Scientist: A loop leucine, set among aspartates and arginines, marks this site on the DNA mismatch repair protein MutT from Candidatus Woesearchaeota.

The target is: MKYDNPIPTVDLVIEYEDGIVIIERAGTPKGYALPGGHVDYGESTETAAIREAKEETNLDVSNLKLIGVFSDPLRDSRGHRMSIAYSAKGMGELKRGSDAKTVQVYSLDQIPKLAFDHDDILMRYKQNENH

The starting nanobody, our first reference, is: QVQLVESGGGLVQAGDSLRLSCAASGLTSNTYAMGWFRQAPGREREFVASIDVNDGSSYGTDSVKGRFAISRDNAKNTMYLQMNSLKPEDTAVYYCAAYESTAYQPSKTYWGQGTQVTVSS

Computed backbone of the complex, before any changes:
């Protein structure tokens, strides 16, 4: 392979029932995280965001807004992954995906420390909310 | 304050081995990962390898996979890069980095000053 490229991923700040959807990870690293995952070949980042939201939370999401691109090579110790992060509005019945221990809704000021650089994503989301 | 000091660089011939060290001070419980980067003249700094500070799991970029190994001595706060089967294209300044992540301030990467590795053919 001539090129070592980072793996593109998406992560979502899903607004649902006056809070934010947070998952508890079953795998490594353990802890809490935003819903998200890999962008599949042939898929836009928006399509990946919608698909990952459905897979991990059972929610249909709309009103995707770009929060930013989070691309520090050390952000994910499992390998070089970049995240295209969105906020979105979730509708439907919240259910955990098969790969998560739990899924819960937290008020914005009660969200636990998140894995990866997901606290950076949340901080930028909060800044965008404030204008 | 996180401070990182690299050592172990030098001039070697193709096929030789070197072991780089990164002595770290001021690491906190907020340090999530450490890693090695390299920069060849006229090129951008590129990722080489990383290690999780808590569980020791590691990842290396494809171009060094099987030749370089990253490791860490938690008791000494020292990270290593074992470089085997060195090639002229591995010639670069090698930088140690530490990644700090918290819930209340933006993540930050701390950098060492770098150590030169030169591999002659």

How do they meet?

Colleague: Every structure and outcome here is a computer prediction, with nothing measured. Numbering is sequential along each chain, without an antibody scheme. Target L74 lies against binder F37 and Y99, while binder D52, S101 and S107 supply hydrogen bonds.

Scientist: In round one, do the substitutions A97L and S101R make the binder less effective?

Colleague: Yes, far less, by prediction. Binder A97 grazes target L74, and binder S101 hydrogen-bonds to the target's F116 backbone. The variant has no reliable pose, so its contacts are unknown.

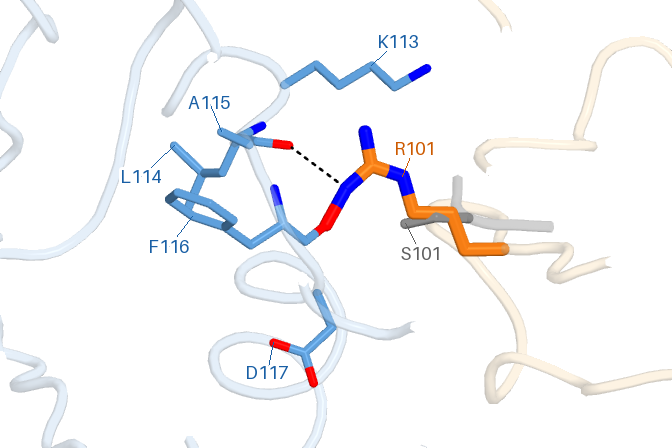
S101R beside target K113 to D117, with the old side chain gray, the new one orange and target residues blue. The close-ups each come from a single predicted structure, whose polar contacts are dashed; some don't hold up in repeat predictions, and the text doesn't count them.

Scientist: What's the binding outcome of G35H with P106I?

Colleague: A large predicted reduction. Binder G35 brushes target L74, and binder P106 skims target D120 and M123. The variant cannot be placed confidently, and such faint contacts don't explain why.

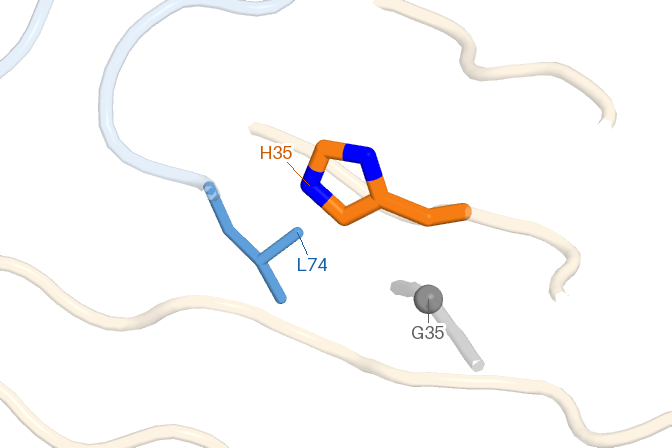
G35H beside target L74.

Scientist: Consider A98S with Y99F. Does that raise, lower or preserve binding?

Colleague: It lowers predicted binding sharply. Binder A98 hardly reaches target L74, while binder Y99 rests against target D72, L74 and R75. The lost tyrosine hydroxyl might matter, but there is no dependable new pose to check.

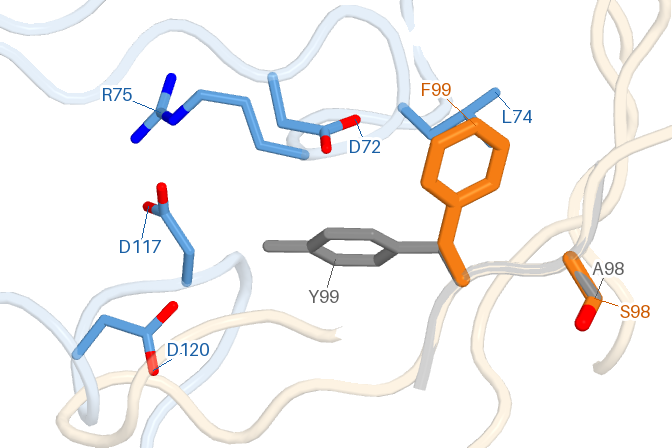
A98S and Y99F overlaid on the reference pose, with target D72, L74, R75, D117 and D120.

Scientist: Can you tell me how binding shifts, if at all, with D52Y and A103W?

Colleague: It shifts far downward in the prediction. Binder D52 hydrogen-bonds to target S77, and binder A103 lightly touches target K113, D119 and M123. Either ring may be hard to accommodate, though the new geometry is uncertain.

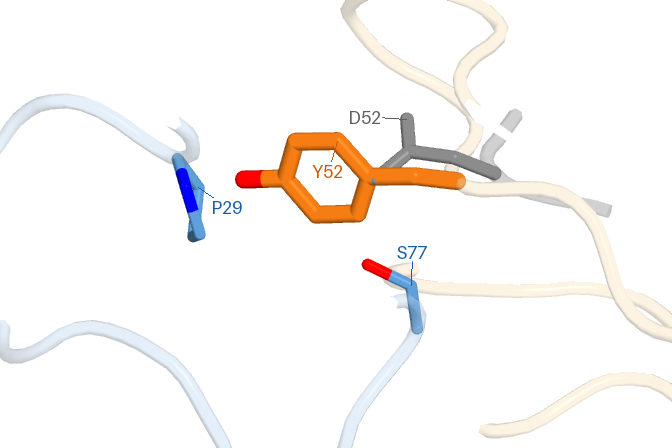
D52Y beside target P29 and S77.

Scientist: What do D52F and S107K do to affinity?

Colleague: They greatly reduce predicted affinity, leaving no trustworthy pose. Phenylalanine cannot reproduce binder D52's hydrogen bond to target S77. Binder S107 bonds to target D120 through both backbone and side chain, an arrangement lysine may be too long to keep.

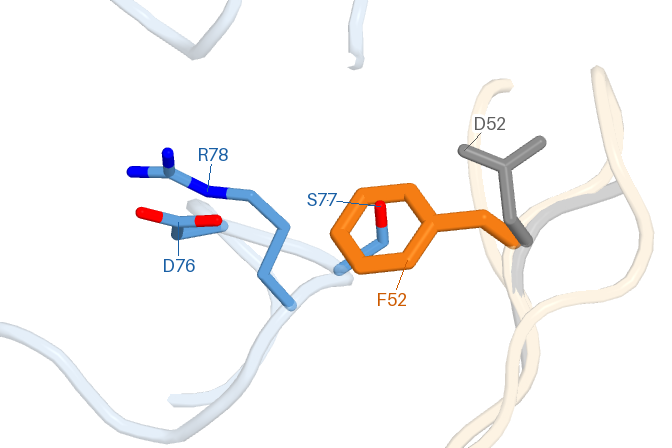
D52F overlaid on the reference pose, with target D76, S77 and R78.

Scientist: In round six, do Y32E and D52N render the binder less effective?

Colleague: No, it is predicted to be about equally effective, so the reference stays. Binder position 32 trades packing against target F116 for a salt bridge with target K113, while binder N52 loses the hydrogen bond to target S77 and only grazes it. Gain and loss may cancel.

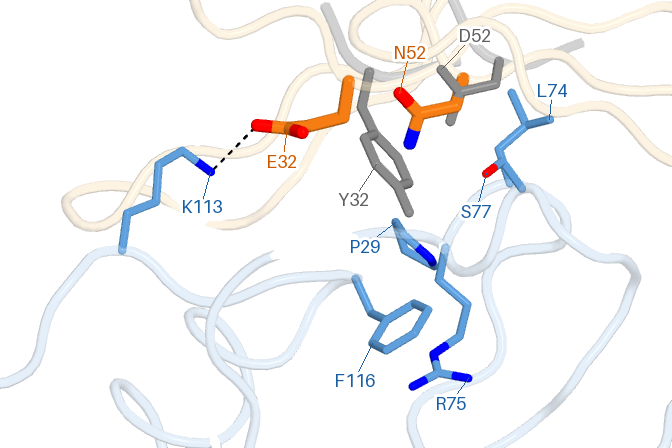
Y32E and D52N with target S77, K113, F116 and their neighbours.

Scientist: What's the outcome of Y99W with S101L?

Colleague: A large reduction in computed binding, with no settled placement. Tryptophan adds bulk where binder Y99 meets target D72, L74 and R75, and leucine lacks the hydroxyl that binder S101 offers the target's F116 backbone. Either could be responsible.

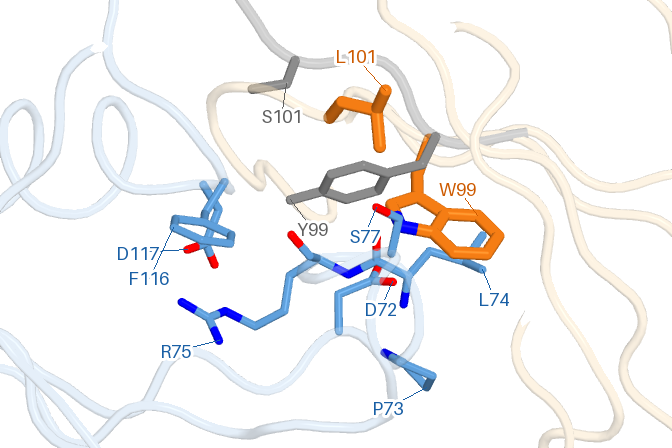
Y99W and S101L overlaid on the reference pose, near target D72, L74, R75 and F116.

Scientist: Take S50Y with S107Y. Is binding raised, lowered or preserved?

Colleague: Lowered steeply, as modelled. Binder S50 just reaches target L74 and S77, while binder S107 hydrogen-bonds to target D120. Tyrosine may crowd either spot, although the variant's position is unresolved.

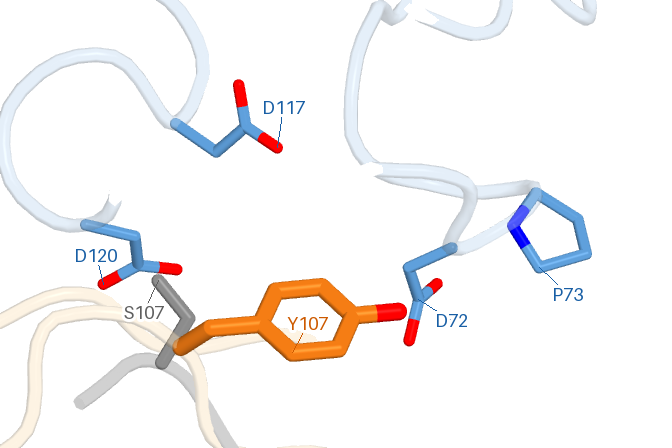
S107Y overlaid on the reference pose, with target D72, P73, D117 and D120.

Scientist: How does binding shift, if at all, with D52H and S101G?

Colleague: Predicted binding shifts far downward, and no convincing pose emerges. Histidine reshapes the side chain bonded to target S77, and glycine removes the one bonded to the target's F116 backbone. Both hydrogen bonds may be lost.

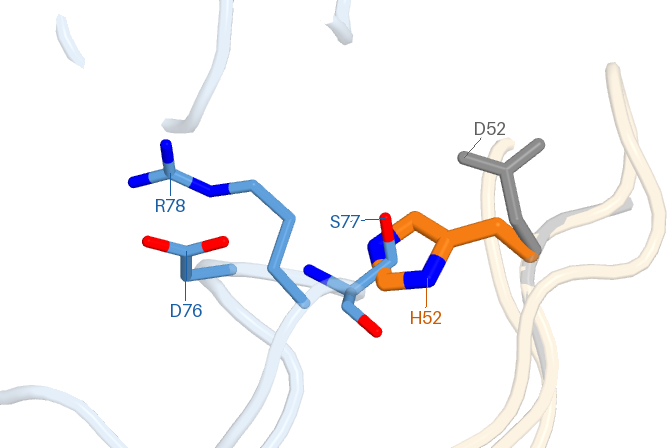
D52H overlaid on the reference pose, with target D76, S77 and R78.

Scientist: What do S50R and Y99W do to affinity?

Colleague: They reduce expected affinity heavily. Binder S50 skims target L74 and S77, and binder Y99 lies against that same loop. Enlarging both could obstruct it, but the new contacts cannot be assigned.

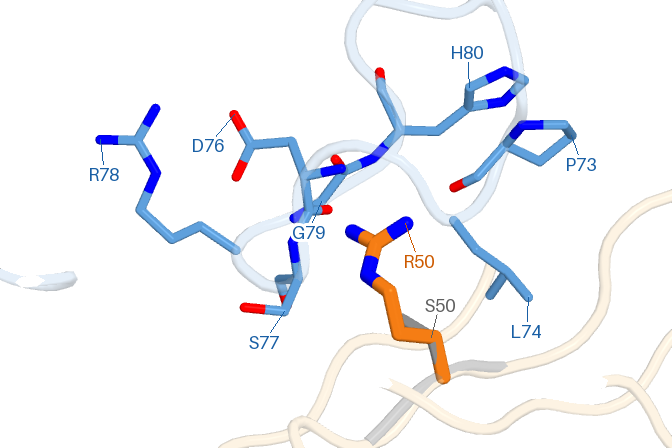
S50R overlaid on the reference pose, near target L74, S77 and R78.

Scientist: Do Y59Q and S107I leave the binder less effective?

Colleague: Yes, much less, by prediction, and without a reliable pose. Glutamine removes the ring lying on target R78 and G79, and isoleucine removes the hydroxyl bonded to target D120. Their effects cannot be separated, and the starting design remains the reference.

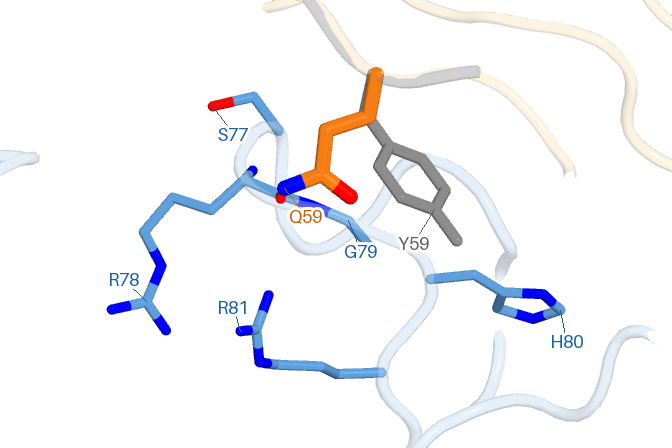
Y59Q overlaid on the reference pose, with target S77 to R81.

Scientist: In round twelve, what's the binding outcome of Y99R with A103R?

Colleague: A predicted improvement, and both substitutions enter the reference. Binder R99 keeps tyrosine's packing against target D72 and L74 and adds salt bridges to target D72 and D120. Binder Y32 now packs against target R75 and bonds to its backbone. Where alanine made only glancing contact, binder R103 hydrogen-bonds to the target's I111 backbone and lies against its K113. Positive charge plausibly suits this acidic patch, but neither arginine is tried alone.

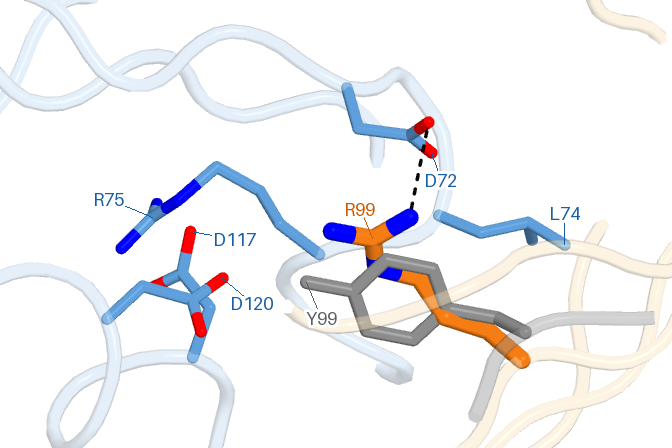
Y99R beside target D72, L74, R75, D117 and D120.

Scientist: Consider R99K with Y104R. Does it raise, lower or preserve binding?

Colleague: It roughly preserves predicted binding, and the reference stands. Binder K99 retains the salt bridge to target D72 and packing on target L74, but drops the bridge to target D120. Binder Y104 brushes target M123, whereas R104 finds no lasting partner. Binder R103 gains a salt bridge to target D119, which may compensate.

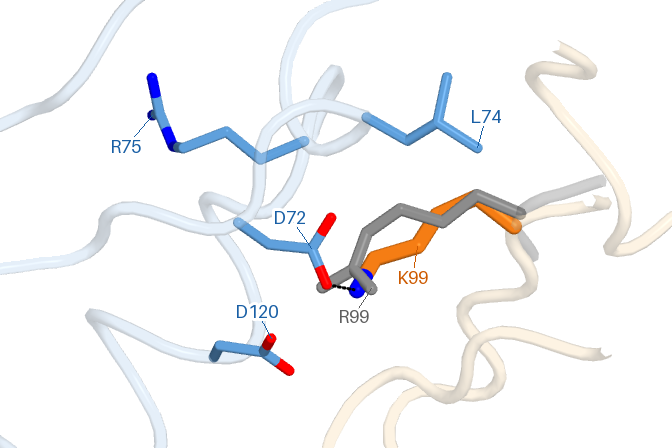
R99K beside target D72, L74, R75 and D120.

Scientist: Can you say how binding shifts with Y59S and S107Y?

Colleague: Far downward, as computed, so neither is kept. Binder S59 touches target R78 and bonds to its backbone, but loses tyrosine's contact with target G79. Binder Y107 merely leans on target D120, without serine's hydrogen bonds, and binder S101 loses a backbone bond to target K113. Those losses apparently outweigh binder R99 reaching target R75 and binder R103 bridging to target D119.

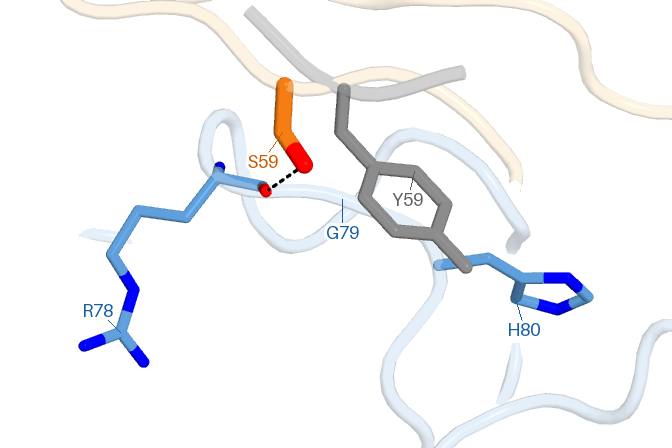
Y59S beside target R78, G79 and H80.

Scientist: What do T31I and A33V do to affinity?

Colleague: They raise predicted affinity, and both join the reference. Binder A33 contacts target S77, and the larger valine also reaches target L74, a natural hydrophobic partner. Binder position 31 has no steady contact before or after, so valine is the likelier cause, though it isn't isolated. Binder R103 also bridges to target D119, but it does so in unimproved variants too.

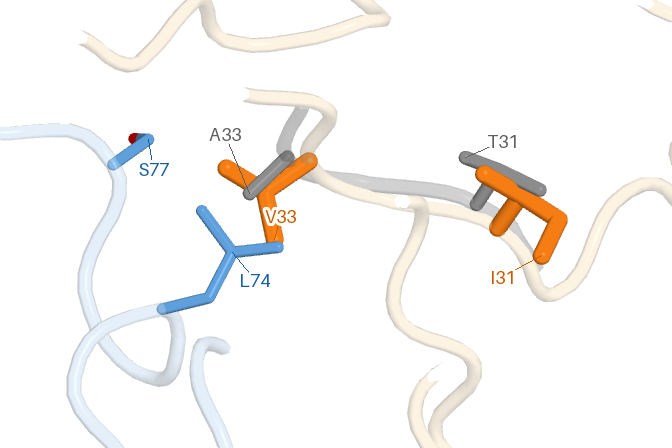
A33V and T31I with target L74 and S77.

Scientist: Do S101T and S107N render the binder less effective?

Colleague: Yes, less effective in the prediction, so neither carries forward. Binder T101 keeps the backbone bond to target K113, but its side chain switches from the target's F116 backbone to that of D120. Binder N107 touches target D120 without serine's hydrogen bonds. Binder N30 gains a bond to target K113, and binder R103 gains contacts with target I111 and P112, seemingly too little to compensate.

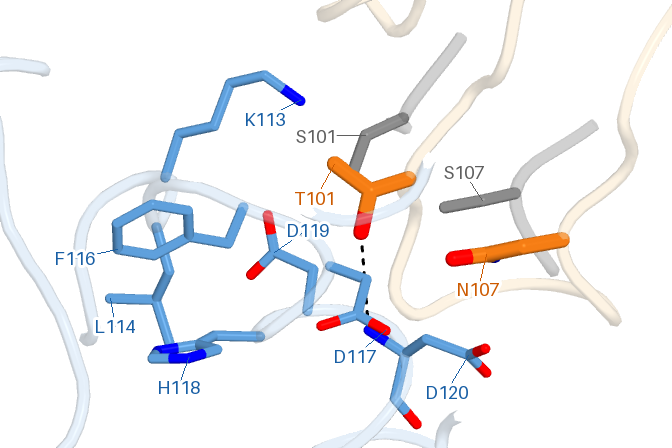
S101T and S107N near target K113, F116 and D120.

Scientist: Which design is best overall?

Colleague: The one carrying T31I, A33V, Y99R and A103R. It has a confidently modelled interface and is predicted to bind far better than the start.

Its sequence is: QVQLVESGGGLVQAGDSLRLSCAASGLTSNIYVMGWFRQAPGREREFVASIDVNDGSSYGTDSVKGRFAISRDNAKNTMYLQMNSLKPEDTAVYYCAARESTRYQPSKTYWGQGTQVTVSS

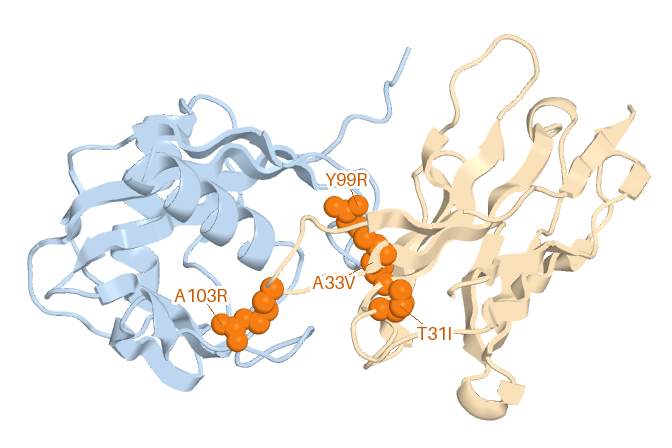
The final complex, with the target pale blue, the binder pale orange and side chains changed from the start as orange spheres.

Scientist: So what does this target want from a binder?

Colleague: The predictions favor long, positive side chains at binder positions 99 and 103, facing target D72, D119 and D120. Arginine serves at both, and lysine appears tolerable at 99. They also favor hydrophobic packing around target L74 from binder V33 and F37. The best design keeps binder Y32 against target R75 and F116, and binder Y59 against target R78 and G79.

Short polar side chains complete the interface, with binder D52 bonding to target S77, binder S101 to the target's F116 backbone, and binder S107 to target D120. Every variant replacing either serine fares worse, as does every one with a ring at binder position 52, bulk at 50, or phenylalanine or tryptophan at 99. The substitutions all come in pairs, so individual blame is uncertain, but the predictions favor avoiding those changes.